The target is a putative transcriptional regulator from an unclassified Novosphingobium, possibly just one domain of the protein, and the binder is a nanobody. Every structure and binding outcome described here is computed, not measured.

Target sequence: MGTYDQNMERHSNRHLMVGVTLRGLQLLTRELGLDLFSQPALEMLFHLYAKPDGPPCSLTGLTSVSSTSERNSQRIVHRMVKEAMVRTGPDDCDGRRTIVDLTDRGRQAIDRFLDDWATSAEVLALLDRNSTSRR

Starting nanobody: QVQLQESGGGVVGPGGSLRLACAFSGRTSSILIIAWFRQTPGEERDFVAAINLSSGRTSYGDFVEGRFTITRDNAKNTVNLQMNFLKPEDTADYYCAAVLRASLGLDFAYWGQGTQVTVSS

Predicted complex (target, then binder):
Amino acid sequence: MGTYDQNMERHSNRHLMVGVTLRGLQLLTRELGLDLFSQPALEMLFHLYAKPDGPPCSLTGLTSVSSTSERNSQRIVHRMVKEAMVRTGPDDCDGRRTIVDLTDRGRQAIDRFLDDWATSAEVLALLDRNSTSRR
Amino acid sequence: QVQLQESGGGVVGPGGSLRLACAFSGRTSSILIIAWFRQTPGEERDFVAAINLSSGRTSYGDFVEGRFTITRDNAKNTVNLQMNFLKPEDTADYYCAAVLRASLGLDFAYWGQGTQVTVSS
Repeated sequence: MGTYDQNMERHSNRHLMVGVTLRGLQLLTRELGLDLFSQPALEMLFHLYAKPDGPPCSLTGLTSVSSTSERNSQRIVHRMVKEAMVRTGPDDCDGRRTIVDLTDRGRQAIDRFLDDWATSAEVLALLDRNSTSRR
Repeated sequence: QVQLQESGGGVVGPGGSLRLACAFSGRTSSILIIAWFRQTPGEERDFVAAINLSSGRTSYGDFVEGRFTITRDNAKNTVNLQMNFLKPEDTADYYCAAVLRASLGLDFAYWGQGTQVTVSS
């Protein structure tokens, strides 16, 4: 009885988790477009997003979190600059280093993605399934 | 500390309309999302609709099929659910629930007590 019930709950949660994931991918594509929707771009953008109060991120530090080559990562960063998602500039402390930050536009795009994803039917259904049930 | 109270339920014939309201009070600035769920006895709750109070973004369960509209009344701290073209299968208890900004979408922190909608054939 308990094992069967746990297995049923696990299967249902897996289907909901797939739905949540697919909705997230759809929302990311809407915000970033085909040119910027890629695993390396997302890794770098989310890395910048997660450190709002940390020290400035160097170009080398940013591209090192990317799952693709350094050359391709730098090409993606240049495209993100062209699309006004990030900006670059010299490091005040080391003129040989380039600093990369999210722009307001870039941060707002990720904010919209997160808010829309949290509001989606898929996320709210999963949340309800796994929250304290109302009797 | 947030309180939610549903109203507007009742009995209506097939094809009819009802307008539900979810009034929220207390620390209302902490609310990110208001969502509607429905439940028939012996069944799991179904997601009906939600609105993000910050962005205005909305979402709907698949069974809604364009028949319901969720809106915020900015003047009254309420979220309304306009339900049109009601069918007997829409008969259920309807609940609103709140997701707080602090929960990061990880829990419905508050639930209303529910309002019954009955669509008689």

Residues are numbered sequentially along each chain, without an antibody numbering scheme, and replacements are always in the nanobody.

The starting design sits against a mostly helical stretch near the target's C-terminus. I33 in CDR1 packs against the target's A118, T119 and L124. In CDR2, N52 and S59 hydrogen-bond to the target's T119, and R57 forms a salt bridge with its D116. F108 in CDR3 rests on the target's L124, L127 and D128. The framework joins in too: F47 covers the target's A121 and L124, F37 and R45 meet its D128, and E44 pairs with its R129. This design is our first running best.

Take S59→I, in CDR2: does predicted binding drop? Yes, sharply. Serine hydrogen-bonds to the backbone of the target's T119 and packs against S120, while the isoleucine variant has no reliable pose. Isoleucine lacks a hydroxyl and adds branched bulk, a likely mismatch for a spot so close to the target's backbone. S59 stays.

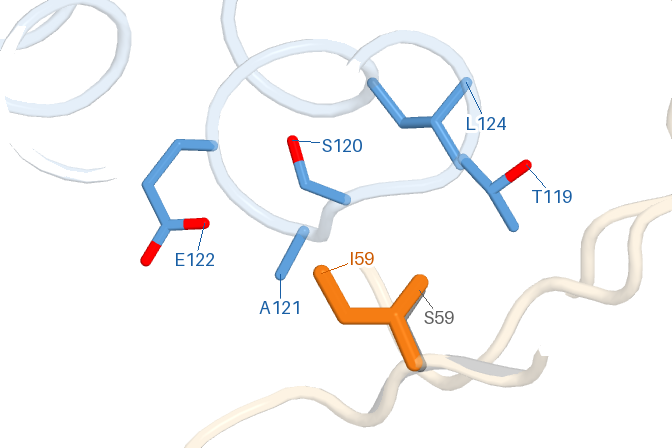
S59→I laid onto the earlier pose near the target's T119, S120 and A121, with the old side chain gray, the new one orange and target residues blue. In every panel, a dashed line is a polar contact in that particular model; the text counts only contacts that most of the models share.

True or false: relative to the running best, would R57→Y favor predicted binding? True. Arginine pairs with the target's D116, but it also sits near the target's R30, another positive charge. Tyrosine gives up the salt bridge and packs against the target's L27, D116 and T119, so added packing and relief from repulsion may both help.

The neighbors adjust as well. N52 switches its hydrogen bond from the target's T119 to D116, S55 also bonds to D116, and L32 now packs against the target's D115. Y57 is carried forward.

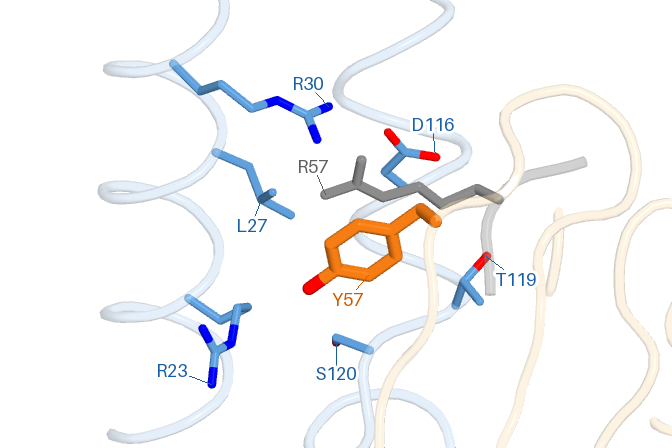
R57→Y beside the target's L27, R30, D116 and T119.

If N52→Y were the only difference from the running best, would predicted binding remain the same? No, it would fall steeply. This CDR2 asparagine bonds to the target's D116 and packs against T119. With tyrosine, the complex cannot be placed with confidence. The ring is probably too large for a space that suits a compact amide, and N52 is retained.

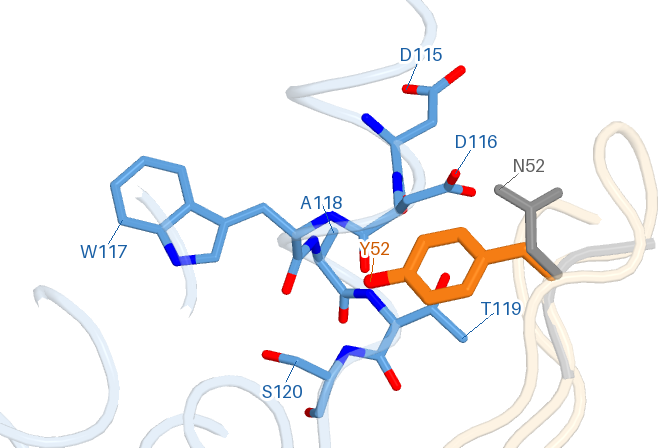
N52→Y laid onto the earlier pose, with the target's D115, D116 and T119.

Consider L32→Y, in CDR1: does predicted binding drop? No, it climbs. Leucine only packs against the target's D115. Tyrosine keeps that contact, adds a hydrogen bond to the same residue and reaches the target's A118. A ring carrying a hydroxyl seems a good match for an acid next to a small nonpolar patch. Meanwhile, N52 trades its bond to the target's D116 for bonds to T119 and the backbone of D115. Y32 joins the running best.

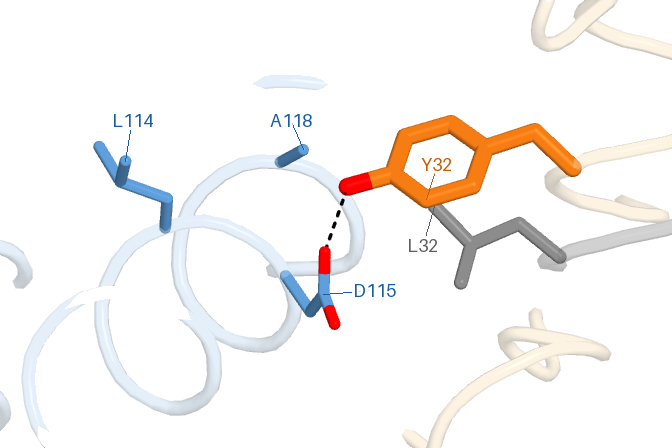
L32→Y with the target's L114, D115 and A118.

True or false: would S55→Y improve predicted binding? False; it would weaken it greatly. In the running best, this CDR2 serine only brushes the target's D115 and D116, and the tyrosine variant finds no dependable pose. Light contact evidently need not mean spare room, and a large ring may crowd the acidic pair. The replacement is discarded.

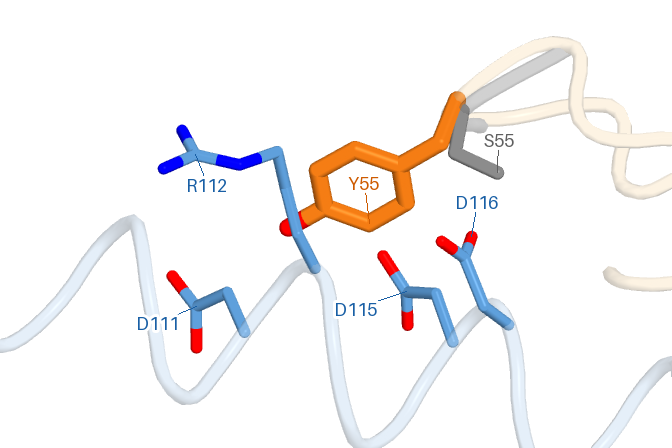
S55→Y laid onto the earlier pose near the target's R112, D115 and D116.

With S59→Y, D107→P and F108→P together, would predicted binding stay the same? No, it would decrease a great deal, leaving no trustworthy pose. The design removes the serine that bonds to the backbone of the target's T119, and the phenylalanine that covers its L124, L127 and D128. D107 only grazes the target's L127, but consecutive prolines could reshape CDR3. The loss cannot be assigned to any one replacement, and none is kept.

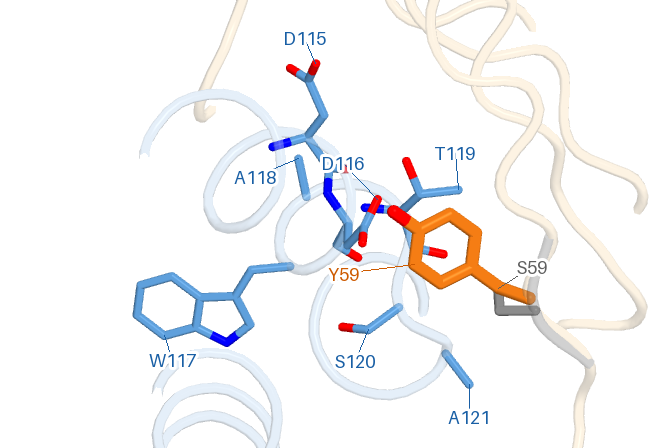
S59→Y from this design, laid onto the earlier pose by the target's T119, S120 and A121.

Judge Y57→F: does predicted binding drop? No, it holds about steady. Phenylalanine packs against the target's D116 and T119, just as tyrosine does. That suggests the ring does the useful work here and the hydroxyl adds little. With no clear gain, the running best keeps Y57.

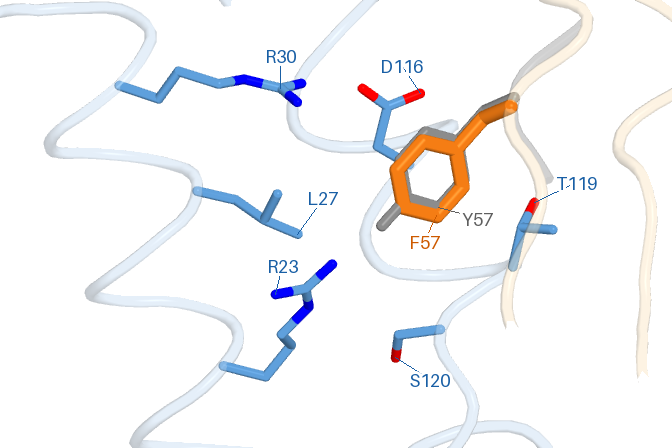
Y57→F among the target's L27, R30, D116 and T119.

True or false: would N52→V, Y57→K and D107→I together favor predicted binding? False; they would strongly disfavor it, and the pose becomes uncertain. Valine cannot make the side-chain hydrogen bonds that asparagine offers near the target's D115 and T119. Lysine removes the ring from the target's D116 and T119 and may restore a positive charge near its R30. Isoleucine replaces an aspartate with hardly any target contact. The first two look the likelier culprits, though this design cannot separate them. All three are set aside.

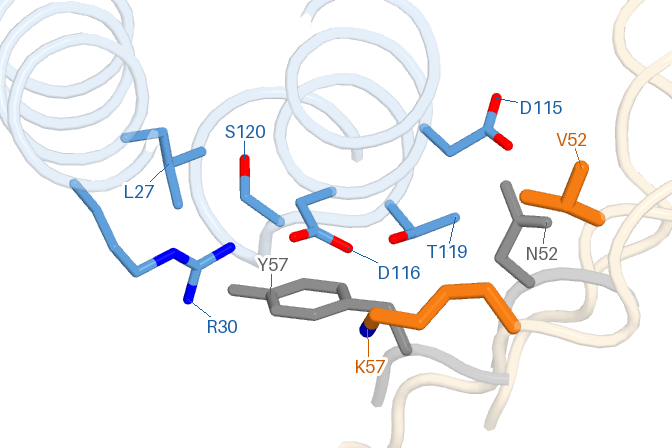
Y57→K and N52→V with the target's R30, D115, D116 and T119.

If L106→I were the only change, would predicted binding remain the same? Yes, roughly. This CDR3 leucine packs against the target's A118 and L127, whereas isoleucine, which branches closer to the backbone, only skims L127. The thinner contact has no clear cost in this design, but brings no benefit either, so L106 stays.

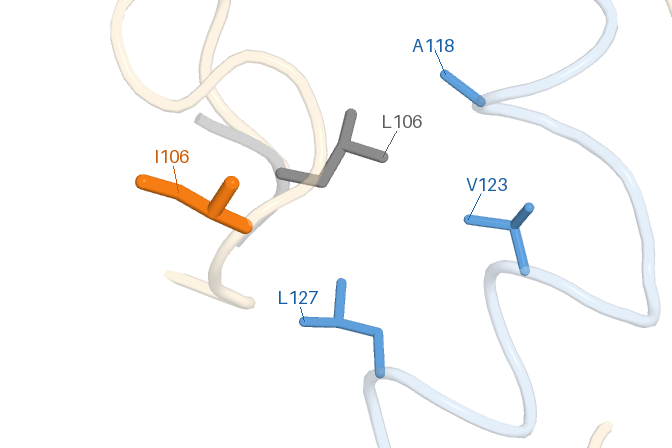
L106→I next to the target's A118, V123 and L127.

Now take S55→T, R101→K and D107→Q together: does predicted binding drop? No, it rises. Where serine only brushes the target's acidic pair, threonine packs against D115 and hydrogen-bonds to D116. It keeps the hydroxyl and adds just a methyl group, which may fill the space without crowding it.

In CDR3, position 101 has no lasting target contact as either arginine or lysine, and position 107 still only grazes the target's L127. Threonine makes the visible difference, but it is not tested alone, and removing the charge at 107 could also matter. All three enter the running best.

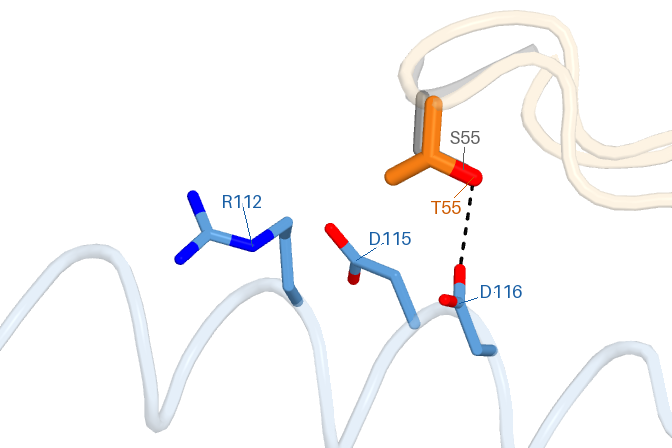
S55→T from this design, beside the target's R112, D115 and D116.

True or false: would Y32→I strengthen predicted binding? False; binding would be far weaker, with no convincing pose. Isoleucine cannot supply tyrosine's hydrogen bond to the target's D115 and may not span D115 and A118. Leucine supports a pose in the earlier designs without that bond, so shape probably matters as well. Y32 remains.

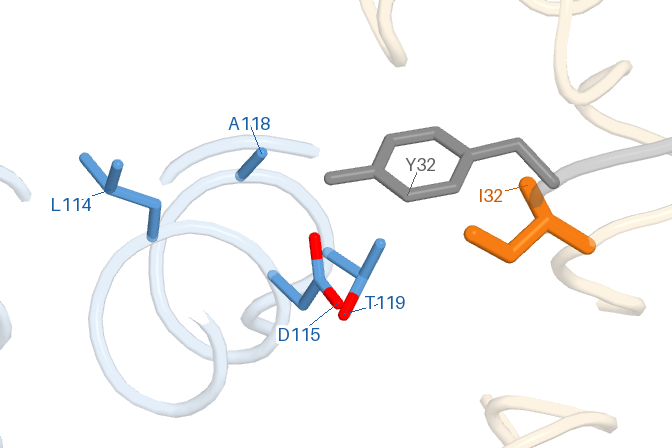
Y32→I near the target's L114, D115 and A118.

With L106→G as the only difference, would predicted binding be unchanged? No, it would decrease. Glycine has no side chain to lay against the target's A118 and L127, and only a faint touch on L127 survives. Lost hydrophobic packing and a looser CDR3 are both plausible causes. The leucine is kept.

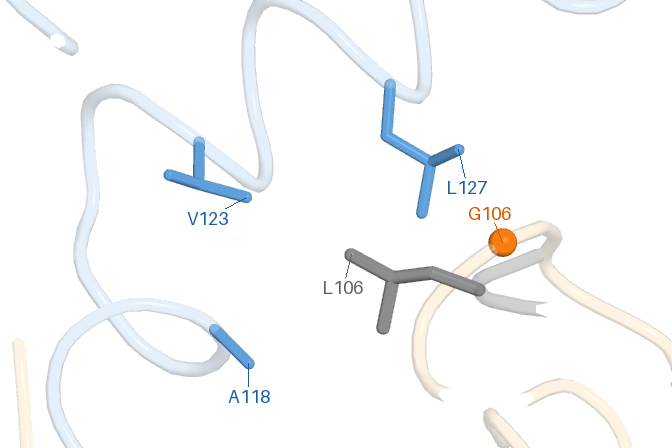
L106→G with the target's A118, V123 and L127.

Judge Q107→G: does predicted binding drop? Yes, it does. Both residues make only marginal contact with the target's L127, but in the glycine variant the neighboring L106 loses its packing against the target's A118. Position 107 may therefore help hold the loop in shape, a job that flexible glycine does poorly. Q107 stays.

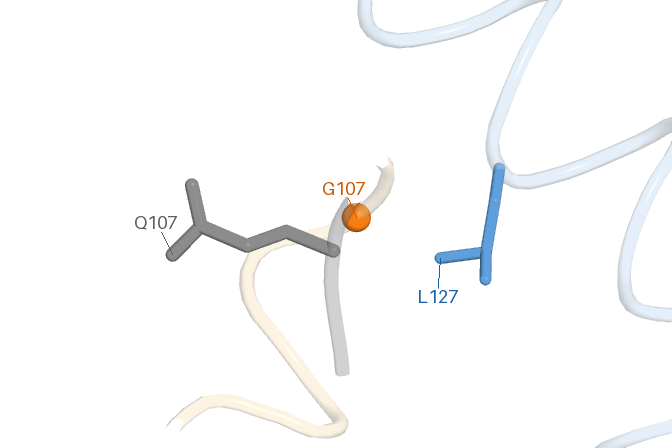
Q107→G beside the target's L127.

True or false: would A50→E, N52→H and Y57→H together favor predicted binding? False; they would disfavor it heavily, and no reliable pose emerges. All three lie in CDR2. Glutamate puts a charge where alanine lightly touches the target's T119 and L124, a spot where it could be costly to bury. The histidines replace the asparagine bonded to the target's D115 and T119 and the tyrosine resting on its L27, D116 and T119. Any of these could be responsible, and none is adopted.

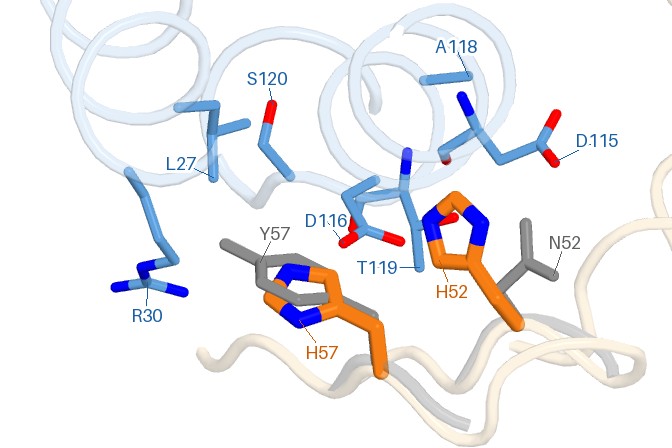
Y57→H and N52→H laid onto the earlier pose, with the target's L27, D115, D116 and T119.

If the design carried Y32→S, L106→V and F108→D, would predicted binding remain the same? No, it would plunge, and the nanobody can no longer be placed confidently. Serine gives up the ring lying on the target's D115 and A118, and valine shortens the reach toward its A118 and L127. Aspartate brings a negative charge to the target's nonpolar L124 and L127, close to the like-charged D128. The damage may well be shared, and the running best is unchanged.

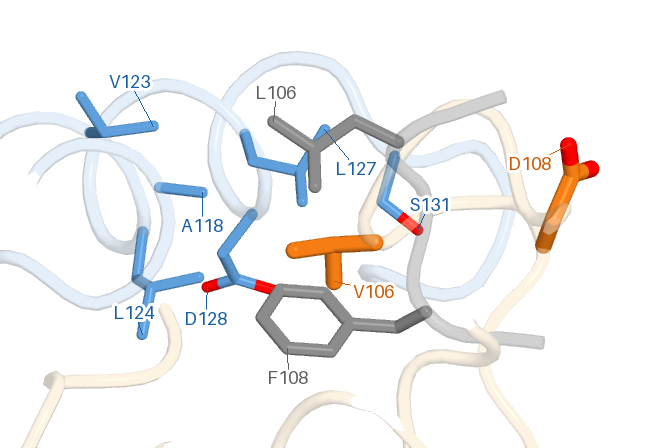
L106→V and F108→D laid onto the earlier pose by the target's A118, L124, L127 and D128.

Consider Q107→R: does predicted binding drop? No, it stays about level. Arginine, like glutamine, makes only glancing contact with the target's L127 and gains no salt bridge. This position seems to accept either long polar side chain, and Q107 is retained.

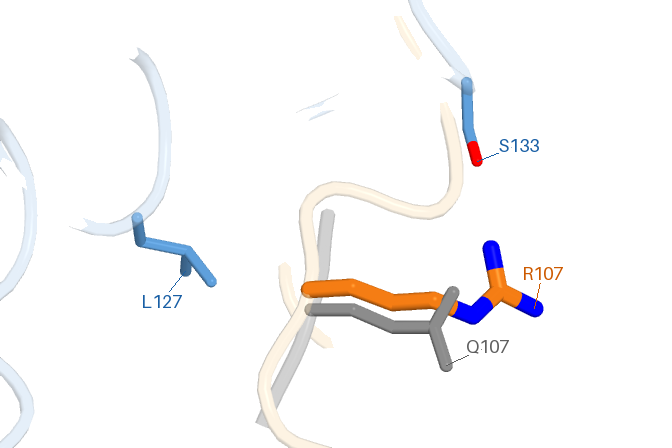
Q107→R with the target's L127 and S133.

True or false: would L106→I favor predicted binding now that the running best carries T55, K101 and Q107? False; it would disfavor it by a wide margin. As before, isoleucine loses leucine's packing against the target's A118 and only skims L127. The contacts do not explain why the same replacement is neutral earlier and so costly here. The changed surroundings may matter, or the predictions may simply vary. L106 stays.

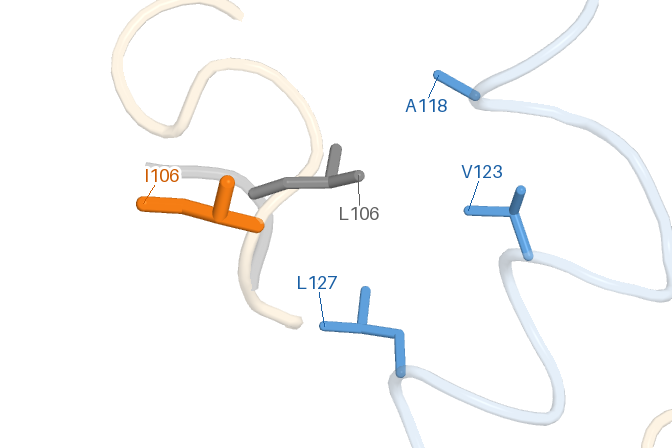
L106→I in the current running best, near the target's A118, V123 and L127.

The best design overall carries L32→Y, S55→T, R57→Y, R101→K and D107→Q. It is predicted to bind far better than the starting nanobody, although its modelled interface is only moderately confident.

Final nanobody: QVQLQESGGGVVGPGGSLRLACAFSGRTSSIYIIAWFRQTPGEERDFVAAINLSTGYTSYGDFVEGRFTITRDNAKNTVNLQMNFLKPEDTADYYCAAVLKASLGLQFAYWGQGTQVTVSS

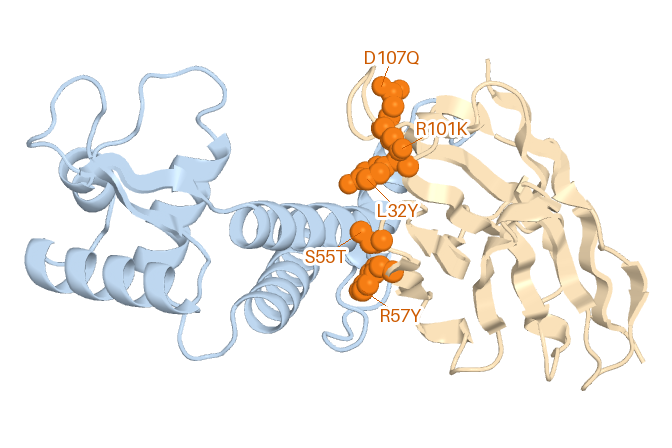
The whole final complex, with the target pale blue, the nanobody pale orange and side chains that differ from the start shown as orange spheres.

The predictions favor a binder that meets the target's D115, D116 and T119 with uncharged hydrogen-bonding groups and well-placed rings. That means tyrosine at nanobody position 32 and an aromatic residue, tyrosine or phenylalanine, at 57. Positions 52, 55 and 59 do best with small polar side chains: asparagine, threonine and serine, though threonine's gain comes as part of a group.

Along the target's A118, A121, L124 and L127, the favored designs keep hydrophobic cover from the nanobody's I33, F47, L106 and F108, with F37 and R45 at the target's D128. Of these, only L106 is tested alone, and neither alternative improves on it. Position 107 makes little contact and accepts glutamine or arginine.

The predictions argue against bulky replacements at 52, 55 and 59, isoleucine at 32, and glycine at 106 or 107, and isoleucine at 106 is a risk. More tentatively, they also discourage a positive charge at 57, near the target's R30, and giving up the ring at 108.